# Substitutions in a minibinder against a tripartite motif-containing protein

The target is a tripartite motif-containing protein from Anaeramoeba flamelloides, possibly just one domain of it.

Target sequence: MKTNHPIQPKEKNSEVEIIWCDACLEDDRKVQAIVYCHDCEENLCEGCDSIHQIGKFRKHRRTDPKPNKNRTEKCPIHQNNKLSRYCKNCKKLICNECSFDHTNHETIAFDQPMDFYKELINEQKKCTKNHFERINEKFEQLNNSEEEMKSKKEKILSEISEFYLNQKKLLDLLEQNEIKLANDFF

Starting 68-residue binder: PETLEERTERFLDQLGEAISDINSGRISPSEARRRLRAYMAENPDLAADPSLQLNIRMVRAMASYFEQ

Computed backbone of the complex, before any changes:
Amino acid sequence: MKTNHPIQPKEKNSEVEIIWCDACLEDDRKVQAIVYCHDCEENLCEGCDSIHQIGKFRKHRRTDPKPNKNRTEKCPIHQNNKLSRYCKNCKKLICNECSFDHTNHETIAFDQPMDFYKELINEQKKCTKNHFERINEKFEQLNNSEEEMKSKKEKILSEISEFYLNQKKLLDLLEQNEIKLANDFF
Amino acid sequence: PETLEERTERFLDQLGEAISDINSGRISPSEARRRLRAYMAENPDLAADPSLQLNIRMVRAMASYFEQ
């Protein structure tokens, strides 16, 4: 026979786990989350969610709060395992169990010291710089095309103007001839 | 004014510093998450950029790993 005092349930919510705001929890405050933001990847209380009234944050997709065990940085293949390594060959985060699929690859554990992060960031900077160079090349191509179209438009307008100027000259000559004929009759 | 390329490079440097600091134990997982939130709020366009998600996820994954 259990010696526990009977707990009189007052509400059905006594069995519901409360999901805490991640931002508040980092400050050792337990404030209930009201949303999960998929773009921020955090459970947020009403106060911390207030940033989503501003600018581009209004477009973030927010749903009901998501339990920590379902939203942490877990392996997508082995959903119970934390990510623990980076594979340089595949350029992705893996768990210890995924390591069996990467045995001939160069992988780096998160607790391995040294220049792992420097190499990763330098590689990303290089890719970003190449991307900006390609964008600048395309922008320059578009500007050249725009200048060509502007030049063609100016040429067409000039030809139209010249045509009608010539027609006006012909009409003036005809008018002067008619005036002369009228004057010569008398 | 700071170009998009300059902002992107600064953002990557900030992420790299956070990764280095959490890897070496110089900051806690909580501090790393707070820094990441600030960096993402300062540059929401970069925070949404698909090409930068690996680095953002690295900060979060390392914070989660060391939070034991």
């Amino acid at each position: 026979m259990k010696t526990n005092h009977p707990i009189q349930p007052k509400e059905k919510n006594s069995e519901v786990e409360i999901i805490w705001c991640d931002a508040c929890l980092e400050d050792d405050r337990k404030v209930q989350a009201i949303v999960y933001c998929h773009d921020c990847e955090e459970n947020l209380c009403e106060g911390c969610d207030s940033i989503h009234q501003i600018g581009k944050f209004r477009k973030h997709r927010r749903t009901d709060p998501k339990p920590n065990k379902n939203r942490t940085e877990k392996c997508p293949i082995h959903q119970n395992n934390k990510l623990s390594r980076y594979c340089k060959n595949c350029k992705k985060l893996i768990c210890n169990e995924c390591s069996f699929d990467h045995t001939n690859h160069e992988t780096i554990a998160f607790d391995q010291p040294m220049d792992f992060y420097k190499e990763l960031i330098n590689e990303q900077k290089k890719c970003t710089k190449n991307h900006f160079e390609r964008i600048n090349e395309k922008f320059e191509q578009l500007n050249n095309s725009e200048e060509e179209m502007k030049s063609k438009k100016e040429k067409i307008l000039s030809e139209i103007s010249e045509f009608y100027l010539n027609q006006k000259k012909l009409l003036d000559l005809l008018e002067q001839n008619e005036i002369k004929l009228a004057n010569d009759f008398f | 004014p700071e170009t998009l390329e300059e902002r992107t490079e600064r953002f990557l440097d900030q992420l790299g510093e956070a990764i280095s600091d959490i890897n070496s134990g110089r900051i806690s997982p909580s501090e790393a998450r707070r820094r990441l939130r600030a960096y993402m709020a300062e540059n929401p366009d970069l925070a949404a950029d698909p090409s930068l998600q690996l680095n953002i996820r690295m900060v979060r994954a390392m914070a989660s790993y060391f939070e034991q």

The binder lies against the target mainly through helices 1 and 4. Helix 1 follows a target helix from Tyr117 to Phe132, while helix 4 covers the target's Tyr86, Leu93 and Phe110. Helix 2 reaches the target's acidic Glu26 and Glu42.

All structures and outcomes here are computed, and none has been measured. Each round makes a substitution in the baseline, the best binder so far.

## Arg57Ser

What does Arg57Ser do in helix 4?

Predicted binding stays about level. Arginine only grazes the target's Leu83 and Leu93, and serine still grazes Leu93. The binder's Arg60 loses its links to target Cys40, Glu41 and Glu73 at no evident cost. Arg57 stays.

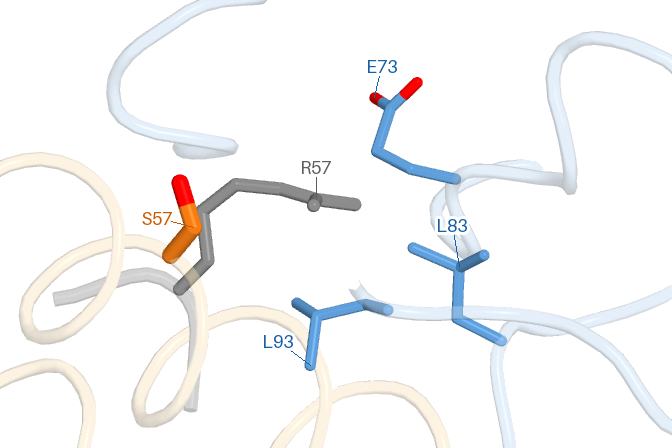
Arg57Ser near target Glu73, Leu83 and Leu93, with the old side chain gray, the new one orange and target residues blue. These views use one predicted model apiece and draw its polar contacts as dashes; the description keeps to bonds found in a majority of the models.

## Ala61Met

How does Ala61Met fare, one turn further along?

It is predicted to bind far worse and is dropped. Alanine nestles against the target's Leu83 and Phe110, whereas the methionine variant has no reliable placement. The longer side chain probably lacks room.

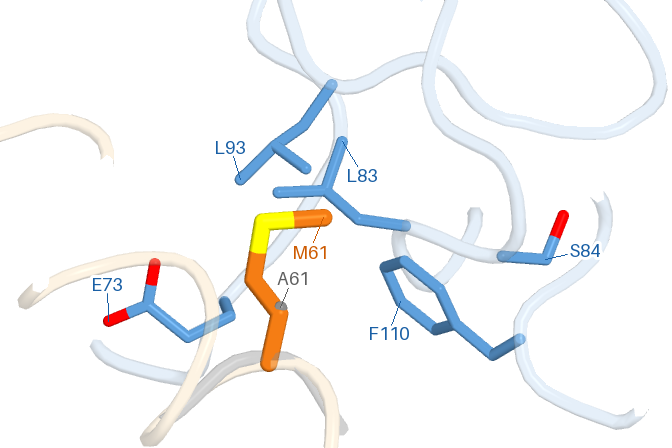
Ala61Met laid onto the baseline pose, near target Leu83, Leu93 and Phe110.

## Met58Phe

What comes of Met58Phe in helix 4?

Binding is predicted to be much the same, so methionine remains. Phenylalanine keeps methionine's contacts with target Tyr86, Leu93 and Leu120 and adds Phe110 and Phe116. This greasy patch seems to accept either hydrophobic shape.

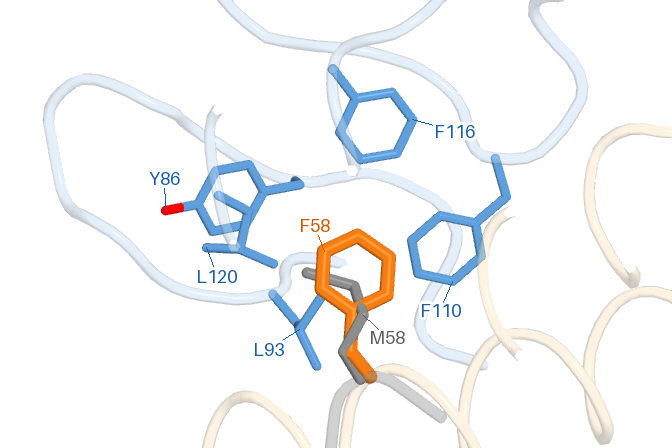
Met58Phe among target Tyr86, Leu93, Phe110, Phe116 and Leu120.

## Arg34Gln

And Arg34Gln, in helix 2?

The prediction hardly moves, and the baseline stands. Arginine only brushes the target's Glu26, and glutamine makes no lasting contact, so this charge appears dispensable. Binder Leu54 also leaves target Leu93, and Arg60 loses its salt bridge to target Glu41.

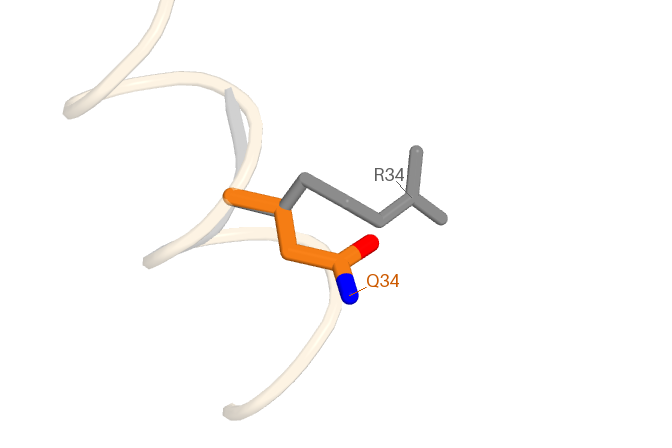
Arg34Gln, with the old binder laid onto the new pose and no target residue close enough to draw.

## Asn23Gly

What follows from Asn23Gly in helix 1?

No real change in binding is predicted, and Asn23 is retained. Its hydrogen bonds to the target backbone at Phe110 and Gln112 vanish with glycine. They may be worth little more than bonds to water.

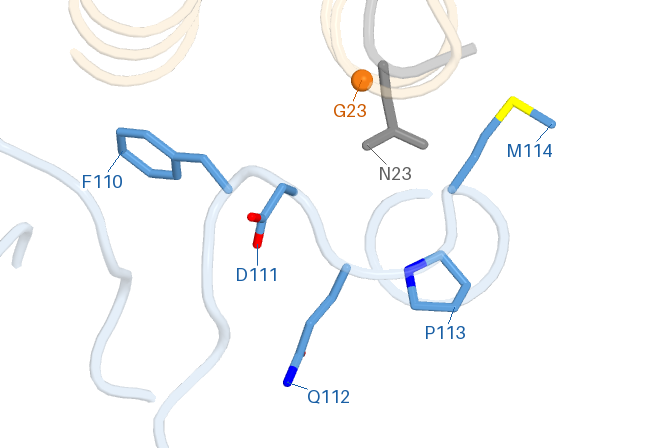
Asn23Gly beside the target stretch from Phe110 to Met114.

## Ala61His

How does helix 4 respond to Ala61His?

This substitution is predicted to diminish binding sharply and is discarded. Alanine's fit against target Leu83 and Phe110 gives way to an uncertain pose. A polar ring is likely too bulky here.

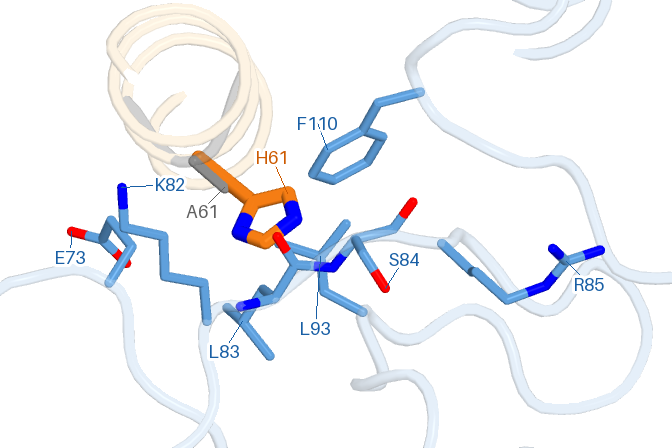
Ala61His laid onto the baseline pose, near target Glu73, Leu83 and Phe110.

## Asp13Phe

What is the effect of Asp13Phe in helix 1?

The variant is predicted to bind much worse, so Asp13 stays. Aspartate forms a salt bridge with the target's Lys125, and with phenylalanine no dependable pose emerges. The lost charge pair may be responsible, though the added hydrophobic bulk could also matter.

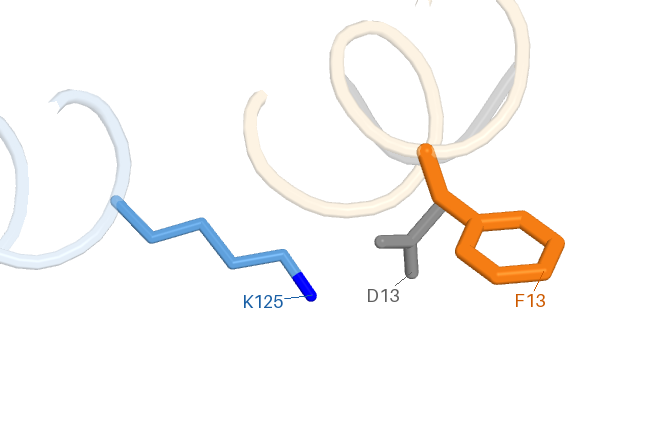
Asp13Phe laid onto the baseline pose, beside target Lys125.

## Leu54Tyr

Where does Leu54Tyr leave the design?

It is predicted to bind worse and is set aside. Tyrosine in helix 4 keeps leucine's contacts with target Tyr86 and Leu93 and extends to Lys91 and Lys92. Meanwhile, binder Leu12 and Ser51 release target Gln124, and Asn55 bonds to it. Binder Arg34 and Arg60 gain contacts with target Glu26 and Asp39. The ring may nudge the binder into a poorer position, but the contacts give no clear cause.

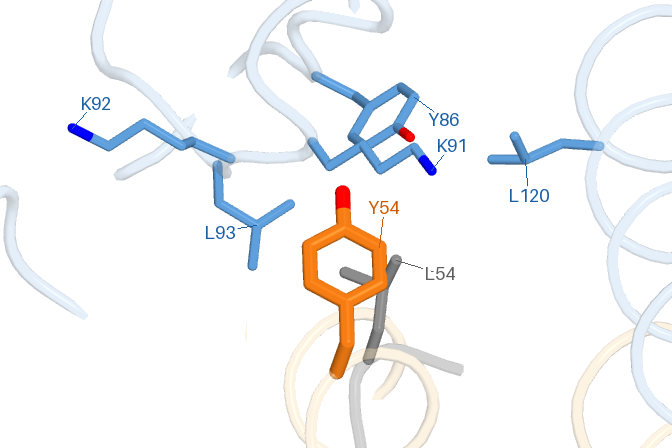
Leu54Tyr among target Tyr86, Lys91, Lys92, Leu93 and Leu120.

## Ala61Tyr

What happens with Ala61Tyr?

Tyrosine is predicted to diminish binding greatly, and alanine is kept. Again the snug contact with target Leu83 and Phe110 is replaced by no trustworthy pose. Methionine, histidine and tyrosine differ in chemistry but all outsize alanine, which points to crowding.

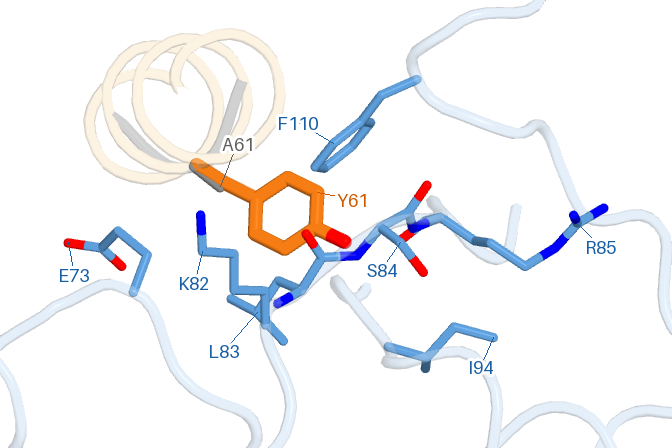
Ala61Tyr laid onto the baseline pose, near target Lys82, Leu83 and Phe110.

## Arg37His

What does Arg37His change in helix 2?

Predicted binding is essentially unaltered, and so is the baseline. Arginine touches target Ala23 and forms salt bridges with Glu26 and Glu42, while histidine holds nothing steadily. Those charge pairs apparently contribute little.

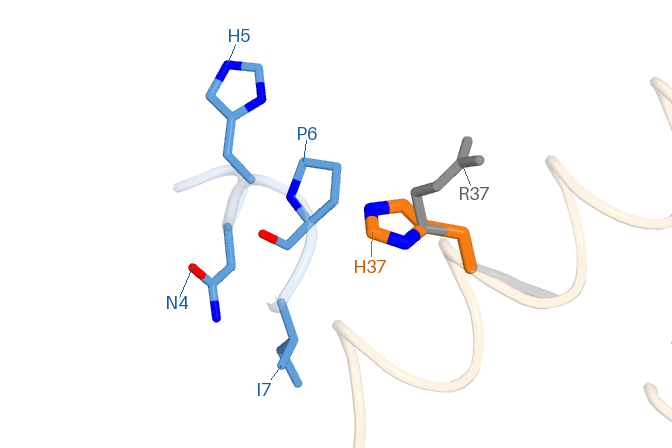
Arg37His, with the old binder laid onto the new pose, near target Asn4, His5, Pro6 and Ile7.

## Leu52Phe

How does Leu52Phe turn out in helix 4?

It is predicted to bind about as well and is not adopted. Leucine skims target Gln124, and phenylalanine finds no regular partner. Gln124 trades its hydrogen bond with binder Ser51 for one with Asn55. That swap also accompanies Leu54Tyr, so it alone is unlikely to explain that round's decline.

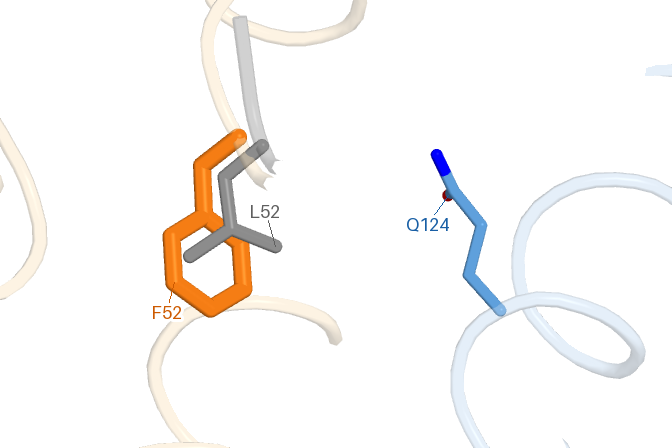
Leu52Phe beside target Gln124.

## Asp45Asn

What about Asp45Asn, in helix 3?

The prediction is flat, and Asp45 remains. Neither side chain engages the target consistently, which may be why removing the charge matters so little.

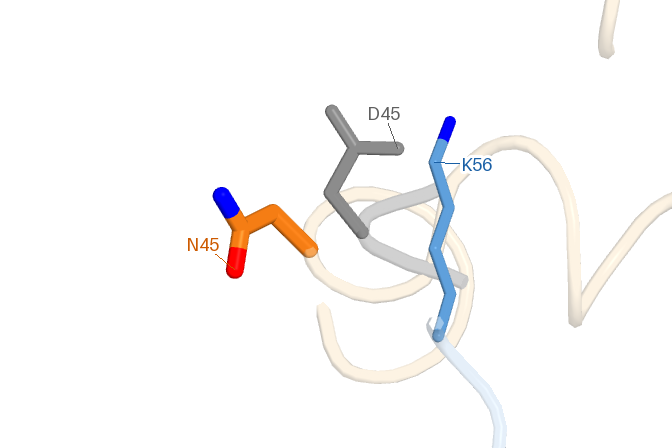
Asp45Asn near target Lys56.

## Arg57Gln

What does Arg57Gln do in helix 4?

It is predicted to boost binding and enters the baseline. Where arginine only grazed target Leu83 and Leu93, glutamine rests against Thr72 and Leu93 and hydrogen-bonds to the Thr72 backbone. Binder Arg60 loses contact with target Glu73. Since serine brought no gain, the benefit probably comes from glutamine's reach and amide group, more than from removing arginine.

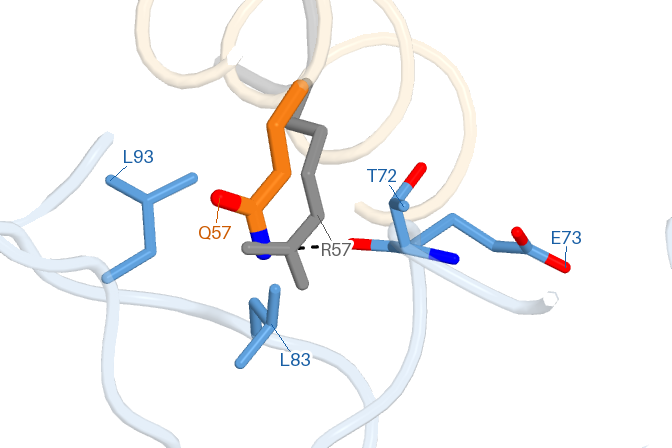
Arg57Gln among target Thr72, Glu73, Leu83 and Leu93.

## Asn55His

With Gln57 in place, how does Asn55His fare?

This variant is predicted to bind better and becomes the baseline. Asparagine in helix 4 has only glancing contact with target Ile121 and Gln124. Histidine hydrogen-bonds to Tyr117 and Gln124 and lies against Tyr117 and Ile121, so its polar ring seems suited to this mixed surface. Binder Leu12 gains target Ile121, and Met58 gains Phe110 and Met114, while Thr8 leaves Phe132 and Leu54 leaves Leu93.

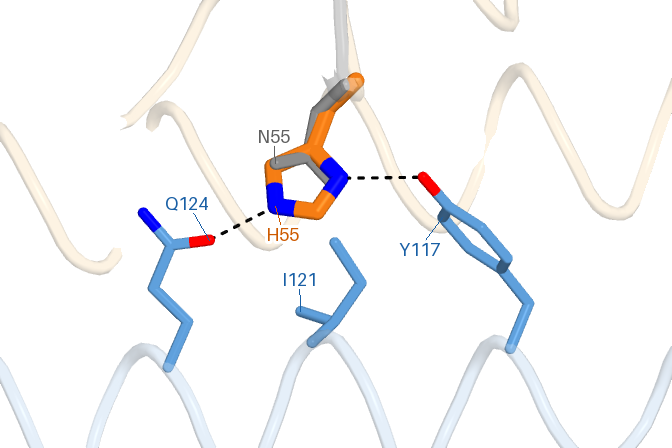
Asn55His, with the old binder laid onto the new pose, beside target Tyr117, Ile121 and Gln124.

## Asn43Ile

What results from Asn43Ile, in the loop before helix 3?

Isoleucine is predicted to diminish binding severely and is not carried forward. Neither residue has a stable target contact. However, binder His55 loses its hold on target Tyr117 and leans on Gln124, and Asn23 loses a hydrogen bond to the target's Met114 backbone. The effect is presumably indirect, perhaps because asparagine supports a loop shape that branched isoleucine cannot.

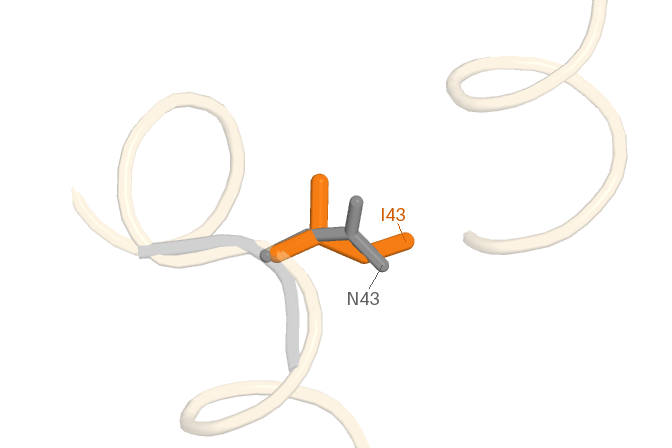
Asn43Ile, with the old binder laid onto the new pose and no target residue close enough to draw.

## Arg37His on the current baseline

What does Arg37His do alongside Gln57 and His55?

Again, predicted binding is about the same, and arginine stays. Here it simply rests against target Glu42, while histidine just brushes target Arg61. The position looks peripheral in both settings.

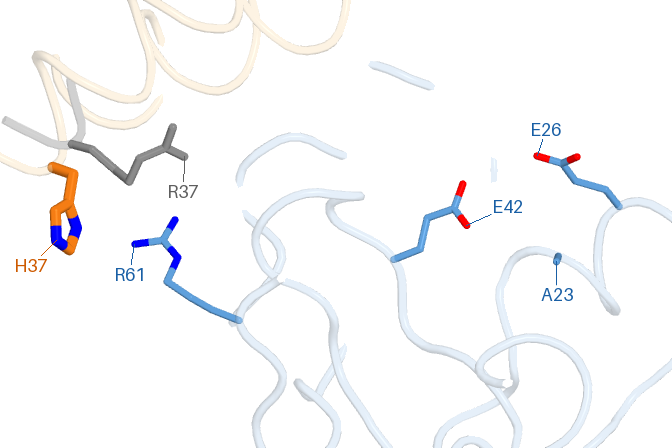
Arg37His near target Ala23, Glu26, Glu42 and Arg61.

## Glu9Tyr

How does Glu9Tyr play out in helix 1?

It makes little difference to predicted binding, so Glu9 is kept. Glutamate lies against target Lys125, and tyrosine also covers Thr128 and Lys129. Covering more of this polar surface seems to earn nothing.

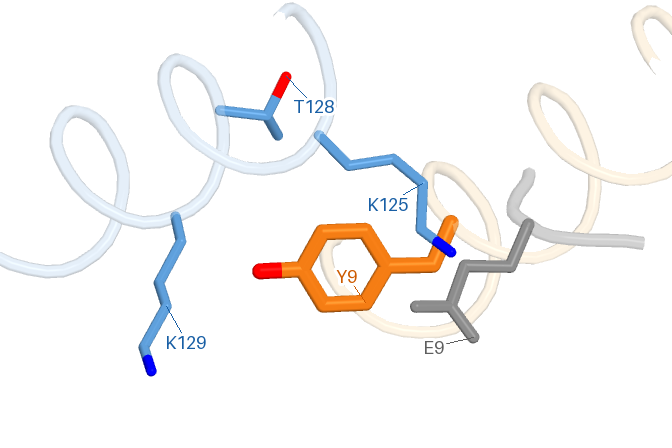
Glu9Tyr beside target Lys125, Thr128 and Lys129.

## The resulting design

The best design carries Arg57Gln and Asn55His. It is predicted to bind far better than the starting binder, with a confidently modelled interface.

Final sequence: PETLEERTERFLDQLGEAISDINSGRISPSEARRRLRAYMAENPDLAADPSLQLHIQMVRAMASYFEQ

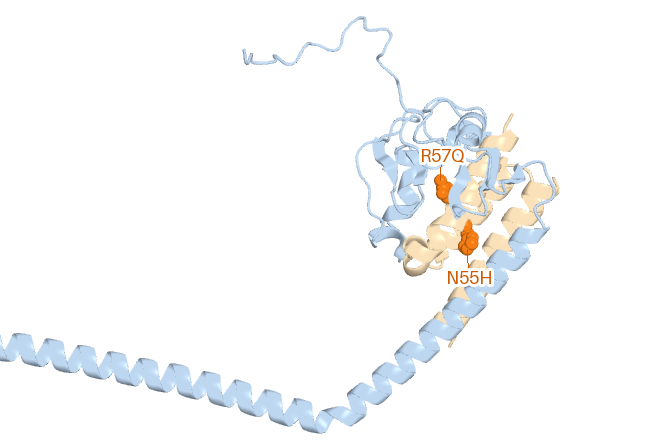
The final complex, with the target pale blue, the binder pale orange and the side chains that differ from the start as orange spheres.

## What does this target want from a binder?

The predictions favor a helix 4 that combines hydrophobic contact with well-placed hydrogen bonds. They prefer glutamine at binder position 57, reaching the target's Thr72 backbone, and histidine at 55, between target Tyr117, Ile121 and Gln124. Position 58 takes methionine or phenylalanine against target Tyr86, Leu93 and Phe110, and leucine is preferred to tyrosine at 54. Position 61 should stay small beside target Leu83 and Phe110. Binder Met62, Tyr65 and Phe66 also cover Phe110, though none was varied.

Elsewhere, the predictions favor keeping the binder's Asp13 opposite target Lys125, and Asn43 in the binder's loop. They argue against bulk at 61, phenylalanine at 13 and isoleucine at 43. Binder positions 9, 23, 34, 37, 45 and 52 tolerate the substitutions tried, and extra contacts alone do not guarantee better predicted binding.